A nanobody against the aldehyde-activating protein of Hydrogenophaga

The nanobody covers a surface of the Hydrogenophaga aldehyde-activating protein built mostly from strands and loops, with a short helical stretch at one edge. It is rich in proline, glycine and aliphatic residues, with several charged side chains among them. Both the structures and the binding outcomes described here come from computation, not experiment.

Target sequence: MKSFTGGCLCGAIRYEITAEAGPSRICWCRDCQKISSNGTVNVIFPSDAIQITGAPGQHEKTADSGNTVTRRFCPSCGSQLFSDSSGRPGLTVVRVGTLDEPSAVRPTTNIWVASAPSWACVDPSLEQFEGAPVVAPQPKT

Starting binder: DVQLVESGGGLVQPGGSLRLSCAASESLSSNALMAWYRQGPGEQRELVAVIFSDDDAYYADSVKGRFTISRDNAKNMVYLLMSNLRPEDTAVYYCNRDGYEPWGQGTQVTVSS

Folding the sequences together gives this model.
Amino acid sequence: MKSFTGGCLCGAIRYEITAEAGPSRICWCRDCQKISSNGTVNVIFPSDAIQITGAPGQHEKTADSGNTVTRRFCPSCGSQLFSDSSGRPGLTVVRVGTLDEPSAVRPTTNIWVASAPSWACVDPSLEQFEGAPVVAPQPKT
Amino acid sequence: DVQLVESGGGLVQPGGSLRLSCAASESLSSNALMAWYRQGPGEQRELVAVIFSDDDAYYADSVKGRFTISRDNAKNMVYLLMSNLRPEDTAVYYCNRDGYEPWGQGTQVTVSS
Repeated sequence: MKSFTGGCLCGAIRYEITAEAGPSRICWCRDCQKISSNGTVNVIFPSDAIQITGAPGQHEKTADSGNTVTRRFCPSCGSQLFSDSSGRPGLTVVRVGTLDEPSAVRPTTNIWVASAPSWACVDPSLEQFEGAPVVAPQPKT
Repeated sequence: DVQLVESGGGLVQPGGSLRLSCAASESLSSNALMAWYRQGPGEQRELVAVIFSDDDAYYADSVKGRFTISRDNAKNMVYLLMSNLRPEDTAVYYCNRDGYEPWGQGTQVTVSS
């Protein structure tokens, strides 16, 4: 059984995850830039596999899609830890940098690269998406 | 440009089995996760199972040991094998990629005697 551990900078929030890691992506959307001052390196896990000790703060924002995005952080030190979207019930994004061993997860994709600032180092050997990691079909009229 | 079409639902007695299928219109990114969700009458849509890039899977506690998610990358298919079905498994089942809209019509599973 795979497990991961992590927490915030000050130690007030800790977590343990007992599941395989889902996709790991670097998100360059403007919200991610505001929380990380860069692309945000994320990994997806089932929400029920994450056990949290401590009391994270929360911030909600309604995206243009109508989905509510909830971001959880340490109120003592400010570390960003998790995000959830109402469009992905049962799945939670974890900030890879808060893992005790961040090298246990390897990002393979850059997303929302159209929003990346001109100085961003976006690894050209990784799969890239201008926006979300989908290509929508053209409707036929 | 990926379209997902669910099939394989139906009426089944308690203890029975069904195999749901999800056809994708083209190959998925190696980073895509595929999930089955279900929504019962008057309930919120809930996660049932997730398959990550290969054979790694996660199951909701309510279905663990009874349901199996799998994929066939050569055919662009994702499956949900449901066994030992119970009345509380009655729901519309949806296949979904990474939580992106729109959600499809789903496939109805009804478990009743």

Numbering is sequential along each chain and follows no antibody scheme. Residues belong to the binder unless assigned to the target.

At the start, Asn31 and Leu33 of CDR1 meet target Thr108, Pro23 and Leu91, while framework residues Tyr37 and Leu47 rest on target Pro89 and Gly90. CDR2 covers the region of target Glu20 and Pro46, and CDR3 reaches target Arg25, Pro133 and Val134. Each trial modifies the parent sequence, meaning the best design so far, and is compared with it.

Trial 1. Proline goes in place of Ser29, which has no stable contact, and asparagine in place of Tyr58, which lies against target Ala19, Pro46 and Ala49. The variant comes out behind in the prediction and is dropped. Asn58 keeps only target Pro46, and Phe52 loses target Glu20, so thinner packing may be the cause.

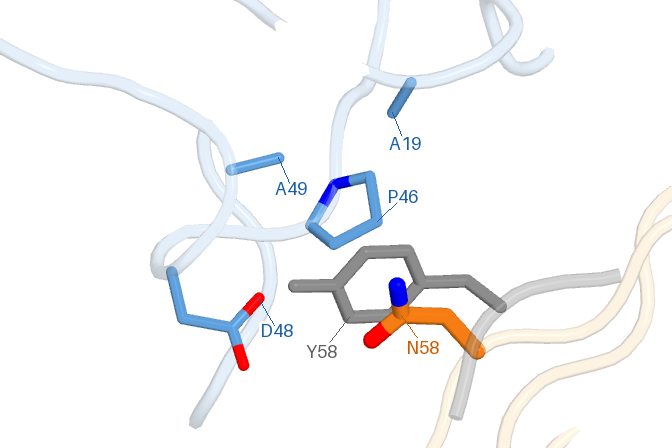
Asparagine in place of Tyr58 near target Ala19, Pro46 and Ala49, with the old side chain gray, the new one orange and target residues blue. These views use one predicted model apiece and draw its polar contacts as dashes; only those that persist from model to model count as bonds in the text.

Trial 2. The substitutions are tryptophan in place of Phe52, which covers target Glu20, Gly22 and Pro46, and arginine in place of Tyr100, which touches target Pro133 and Val134. Predicted binding is about level, and the parent sequence stays. In a shifted pose, Trp52 meets target Gly22 and Pro23, Arg100 meets target Ala132 and Val134, and Asp98 gains a salt bridge to target Arg88. Gains and losses apparently balance.

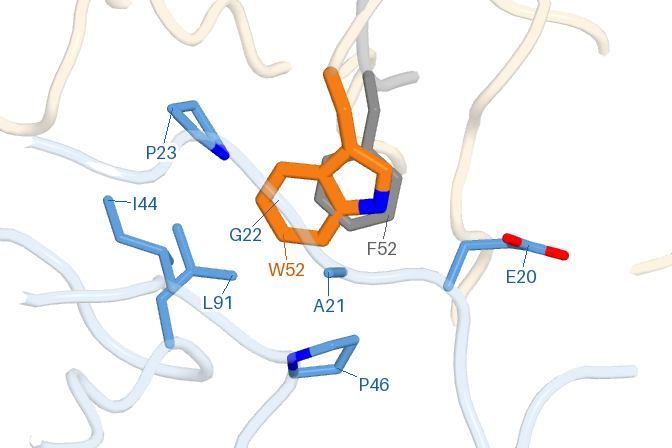
Tryptophan in place of Phe52, with target Glu20, Gly22, Pro23 and Pro46.

Trial 3. Tyrosine goes in place of Asn31, which hydrogen-bonds to target Thr108, and valine in place of Asp98, which forms a salt bridge with target Arg25. By the model, this design is far less likely to bind, and it is discarded. The binder shifts, leaving Tyr31 without a lasting partner and Val98 against target Leu91. Losing both polar links probably outweighs the new packing.

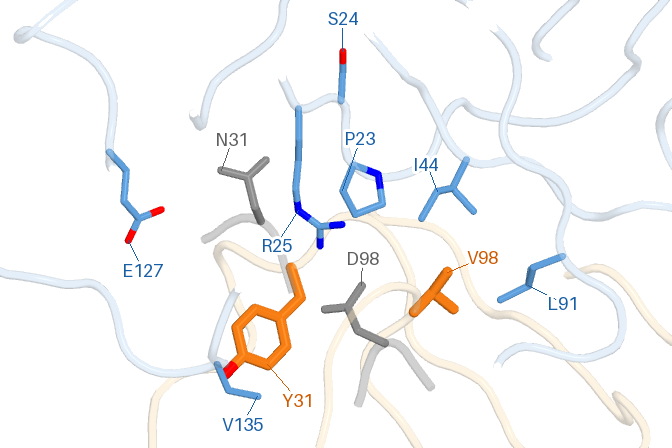
Valine in place of Asp98 and tyrosine in place of Asn31, with target Pro23, Arg25 and Leu91.

Trial 4. This trial puts glycine in place of Asp55, which makes no regular contact, and histidine in place of Tyr58, which touches target Ala19, Pro46 and Ala49. It comes out ahead in the prediction, and both substitutions enter the parent sequence. His58 retains target Pro46 and hydrogen-bonds to target Asp48. A ring that can both pack and donate a hydrogen bond seems suited here, although removing the charge at 55 may also contribute.

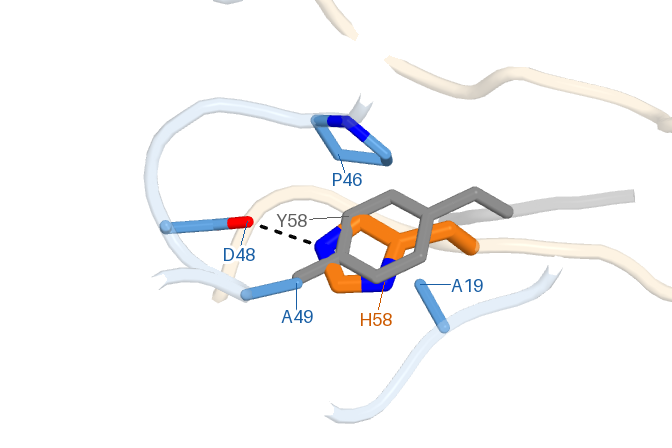
Histidine in place of Tyr58, with target Ala19, Pro46, Asp48 and Ala49.

Trial 5. Phenylalanine goes in place of Leu28, which has no settled contact, and aspartate in place of Asn31, which now only grazes target Pro23 and Thr108. The prediction hardly moves, and neither is kept. Asp31 rests on target Pro23, forms a salt bridge with target Arg25 and hydrogen-bonds to target Thr108 and Thr109. Repulsion from nearby target Glu127 may offset some of this, while Phe28 finds no partner.

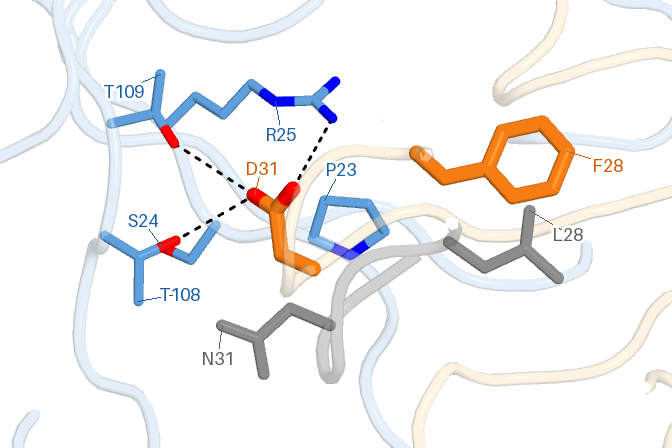
Aspartate in place of Asn31 and phenylalanine in place of Leu28, with target Arg25, Thr108 and Thr109.

Trial 6. Alanine goes in place of Val50, which brushes target Pro46 and Leu91, and tryptophan in place of Phe52, which covers target Glu20 through Gly22 and Pro46. The pair falls far behind in the prediction and is set aside. Trp52 keeps that packing and adds hydrogen bonds to the target backbone, but Ala50 loses touch. Shortening the valine may leave a gap that the larger ring cannot make up for.

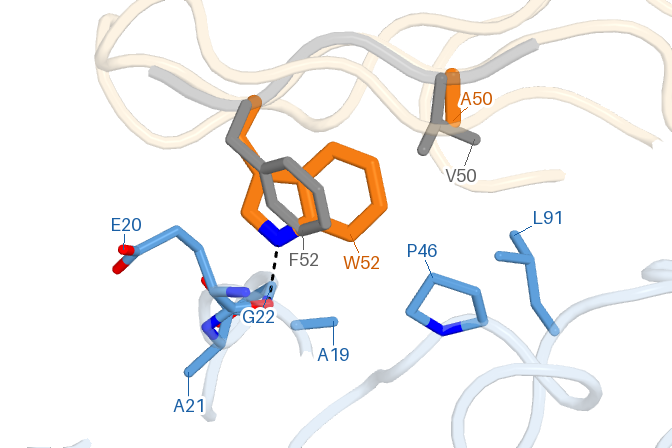
Tryptophan in place of Phe52 and alanine in place of Val50, with target Glu20, Ala21, Pro46 and Leu91.

Trial 7. Tryptophan in place of Phe52, over the same patch, now accompanies valine in place of Tyr100, which touches target Pro133 and Val134. The model finds binding about as likely, leaving the parent sequence unchanged. The binder repositions, with Trp52 on target Ala21 through Pro23 and Pro46, and Val100 on target Val134 alone. New contacts from Leu33 and Leu47 to target Leu91 may compensate for the smaller residue at 100.

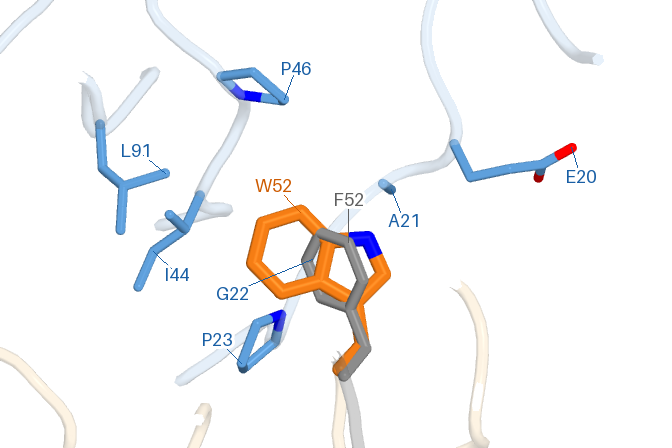
Tryptophan in place of Phe52 near target Ala21, Gly22, Pro23 and Pro46, with the old binder laid onto the new pose.

Trial 8. Glutamate goes in place of Asp54, which sits near the like charge of target Glu20, and serine in place of Asp98, the partner of target Arg25. The result is less likely to bind, by the model, and is not retained. Glu54 remains near the same acid, and Ser98 only skims target Arg88 and Leu91. The likely cost is leaving target Arg25 with no salt bridge to the binder.

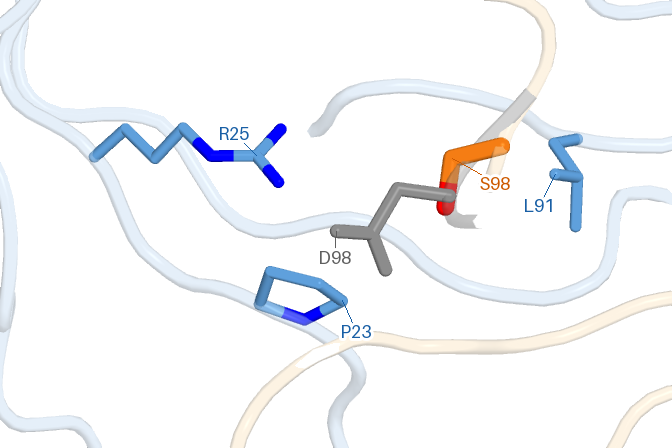
Serine in place of Asp98, with target Pro23, Arg25 and Leu91.

Trial 9. Leucine goes in place of Phe52, which covers target Glu20 through Gly22 and Pro46, and asparagine in place of Asp54, near target Glu20. The prediction puts the variant behind, so the parent sequence stands. Asn54 removes a close pairing of like charges, but Leu52 loses target Ala21 and Pro46. A branched side chain probably covers these small residues less well than a flat ring.

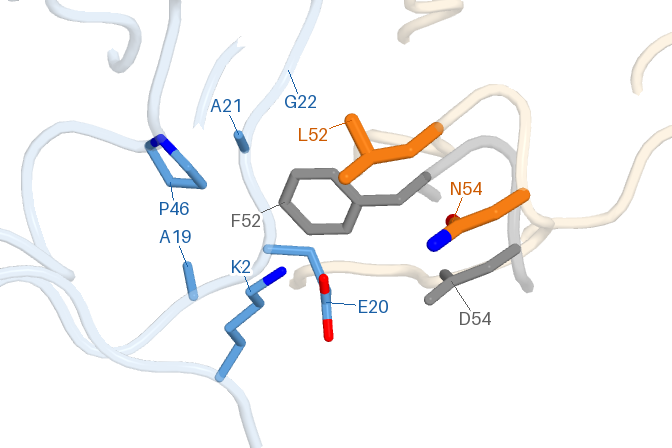
Leucine in place of Phe52 and asparagine in place of Asp54, with target Glu20, Ala21, Gly22 and Pro46.

Trial 10. The substitutions are threonine in place of Phe52, on that same patch, and serine in place of Tyr100, on target Pro133 and Val134. This design comes out behind in the prediction and is dropped. Thr52 scarcely reaches target Glu20 and Ala21, and Ser100 keeps only target Val134. Reduced nonpolar coverage is a plausible reason.

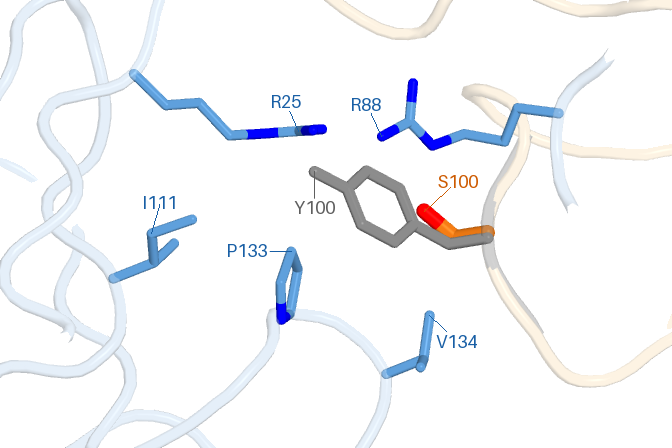
Serine in place of Tyr100, with target Pro133 and Val134.

Trial 11. Aspartate goes in place of Asn31, which grazes target Pro23 and Thr108, and tyrosine in place of Asp56, which lies near the like charge of target Glu20. By the model, the variant is more likely to bind, and it becomes the parent sequence. Asp31 pairs with target Arg25, though close to target Glu127. Tyr56 lies against target Ala19 and Glu20, and Leu33 and Leu47 gain target Leu91. Since Asp31 with Phe28 is neutral in trial 5, trading repulsion for packing at 56 may matter, but neither substitution is tested alone.

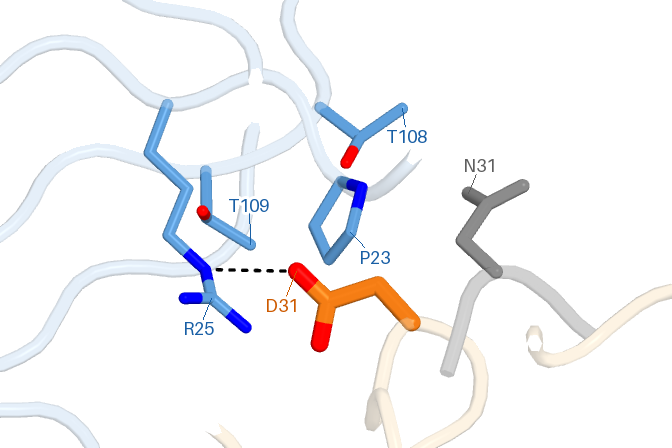
Aspartate in place of Asn31, with target Pro23, Arg25, Thr108 and Thr109.

Trial 12. This trial puts phenylalanine in place of Leu28, which lacks a stable contact, and serine in place of Asp98, which pairs with target Arg25. It draws about level in the prediction and is not carried forward. Phe28 brushes target Ala136, Ser98 rests on target Arg88, and Val2 gains target Val135. Unlike in trial 8, Asp31 is available to target Arg25, which may make Asp98 easier to spare.

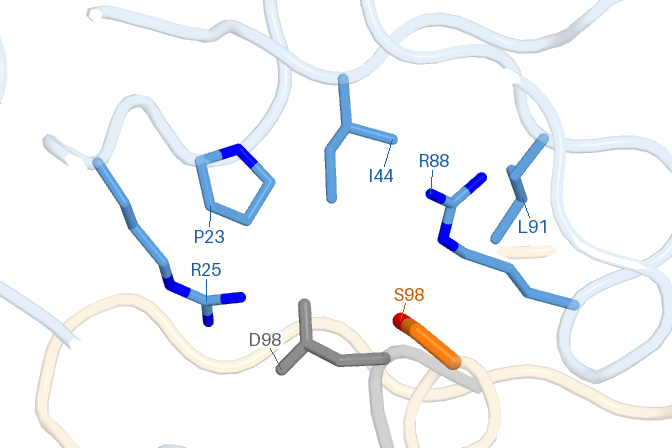
Serine in place of Asp98, with target Arg25, Ile44 and Arg88.

Trial 13. Glutamate goes in place of Asp31, which pairs with target Arg25, and threonine in place of Tyr100, now on target Ala132 and Pro133. The design comes out far behind in the prediction and is discarded. Neither new residue holds a contact, and Tyr37 loses its hydrogen bond to the backbone of target Pro89. Glutamate keeps the charge but may be too long for the site, although its effect cannot be separated from the loss of the ring.

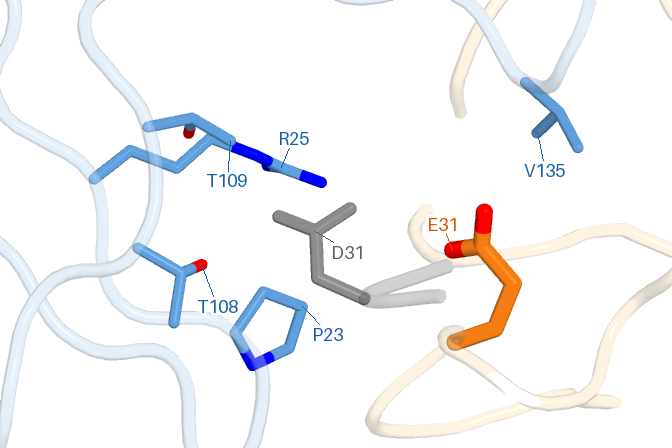
Glutamate in place of Asp31, with target Arg25, Thr108 and Thr109.

Trial 14. Glutamate goes in place of Ser27, which has no regular partner, and phenylalanine in place of Asp98, which pairs with target Arg25. Binding is far less likely, by the model, and the parent sequence stays. Glu27 makes no lasting contact. Phe98 lies against target Pro23, Ile44 and Arg88, while Leu33, Arg97 and Tyr100 lose some packing. Beyond removing a salt bridge, a bulky nonpolar group here probably disturbs its neighbors.

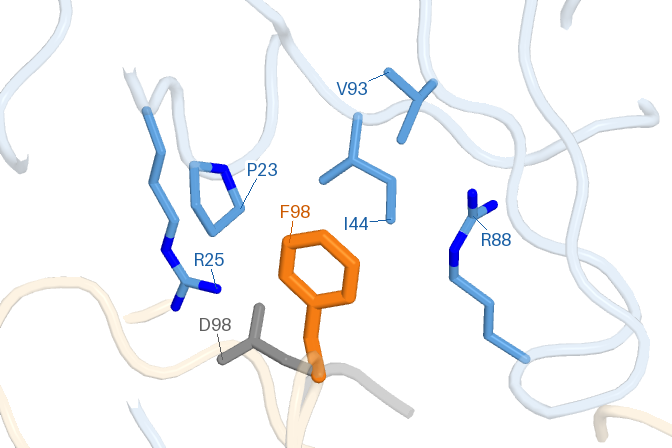
Phenylalanine in place of Asp98, with target Pro23, Arg25, Ile44 and Arg88.

Trial 15. The substitutions are threonine in place of Asp54 and glutamine in place of Pro102, where neither old residue holds a contact. The pair comes out ahead in the prediction and joins the parent sequence. Thr54 just reaches target Glu20, Gln102 has no stable partner, and Val50 settles against target Leu91. These contacts explain little, though less negative charge near target Glu20 or a freer CDR3 backbone could help.

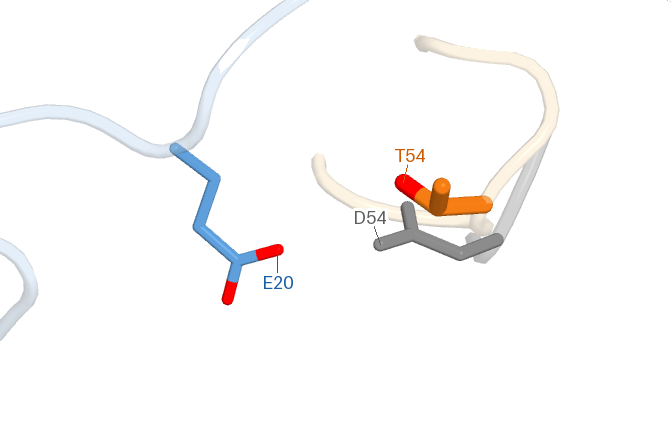
Threonine in place of Asp54, with target Glu20.

Trial 16. Proline goes in place of Ser29, now against target Phe129, and serine in place of Asp98, which pairs with target Arg25 and hydrogen-bonds through its backbone to target Arg88. The prediction is essentially unchanged, and neither is adopted. Pro29 adds target Pro133 through Val135, and Ser27 forms a backbone hydrogen bond with target Ala136, but Ser98 makes only glancing contacts. Gains along this target loop may balance the lost polar links.

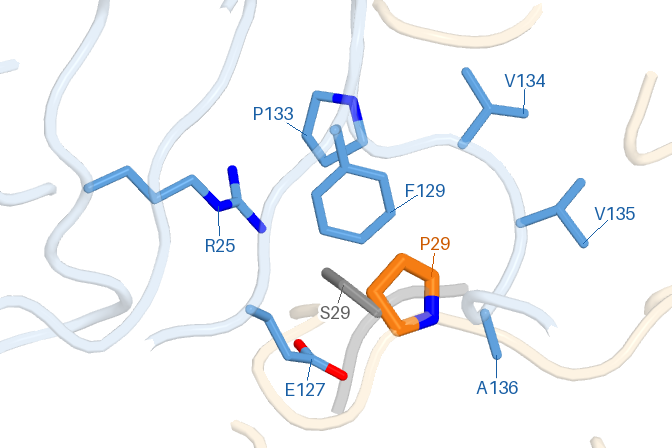
Proline in place of Ser29, with target Phe129, Pro133, Val134 and Val135.

Trial 17. Proline in place of Ser29, on target Phe129, is combined with phenylalanine in place of Tyr100, on target Ala132 and Pro133. The variant is about as likely to bind, by the model, so the parent sequence remains. Pro29 adds target Pro133 through Ala136, while Asp98 loses its backbone hydrogen bond to target Arg88. Phe100 keeps the tyrosine's contacts, suggesting that the hydroxyl matters little.

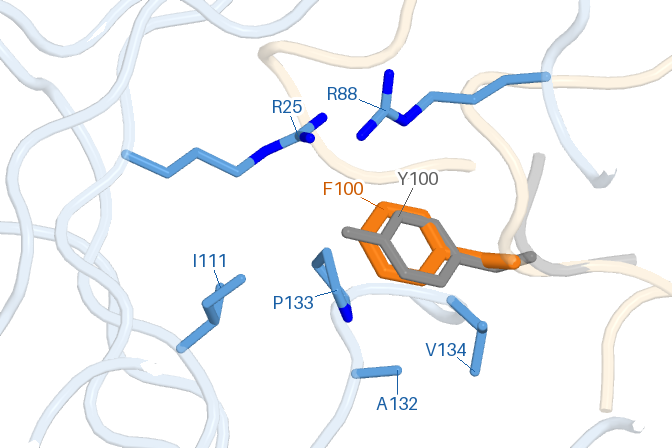
Phenylalanine in place of Tyr100, with target Ala132, Pro133 and Val134.

Trial 18. Isoleucine goes in place of Phe52, which covers target Ala21, Gly22 and Pro46, and glycine in place of Tyr100, on target Ala132 and Pro133. The prediction places this design behind, and it is dropped. Ile52 only skims the target, Gly100 holds no contact, and Asp31, Leu33 and Val50 lose some packing. Removing both rings appears to loosen the wider interface.

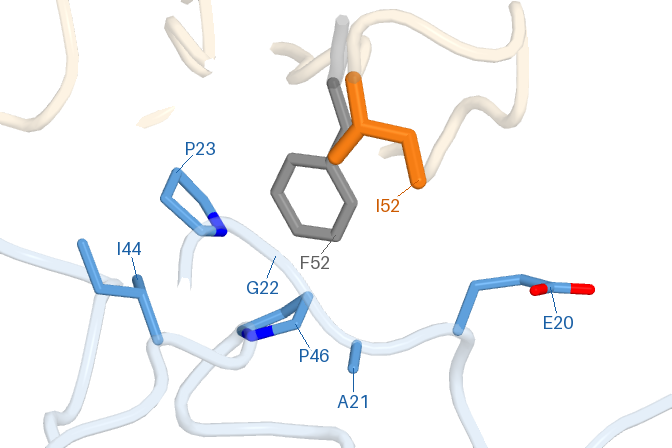
Isoleucine in place of Phe52, with target Glu20, Ala21, Gly22 and Pro46.

The best design overall is that of trial 15, which carries Asp31, Thr54, Gly55, Tyr56, His58 and Gln102. It comes out far ahead of the starting binder in the prediction, and its interface is modelled with confidence.

Final binder: DVQLVESGGGLVQPGGSLRLSCAASESLSSDALMAWYRQGPGEQRELVAVIFSTGYAHYADSVKGRFTISRDNAKNMVYLLMSNLRPEDTAVYYCNRDGYEQWGQGTQVTVSS

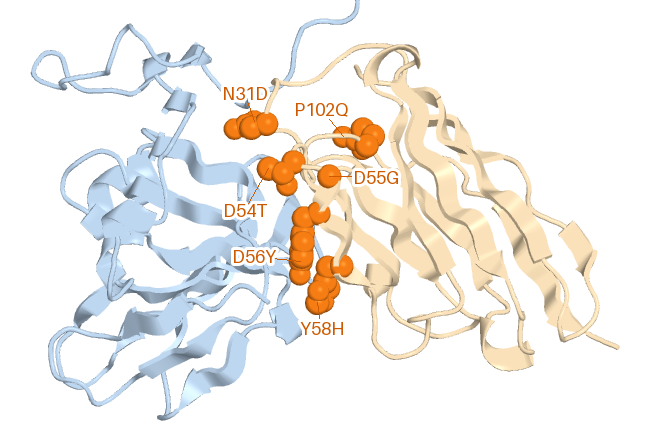
The whole final complex, with the target pale blue, the binder pale orange and side chains that differ from the start as orange spheres.

The predictions favor an acidic partner for target Arg25, surrounded by broad nonpolar contact. Because substitutions come in pairs, the preferences at single positions are inferences. Aspartate suits both 31 and 98. Serine at 98 is tolerated in the variants that have Asp31, whereas designs with valine or phenylalanine at 98, or tyrosine or glutamate at 31, fall far behind.

In CDR2, the predictions favor an aromatic ring at 52 over target Ala21, Gly22 and Pro46. Phenylalanine serves, tryptophan shows no advantage, and designs with leucine, isoleucine or threonine trail. They also favor Tyr56 against target Ala19 and Glu20, His58 beside target Asp48, and uncharged residues across 54 to 56.

Leu33, Tyr37, Leu47 and Val50 hold the target loop from Pro89 to Leu91 in the model and are worth preserving, as the design with alanine at 50 falls far behind. At 100, tyrosine or phenylalanine covers target Ala132 and Pro133, and arginine and valine are tolerated alongside Trp52. The predictions argue against serine, threonine and glycine there.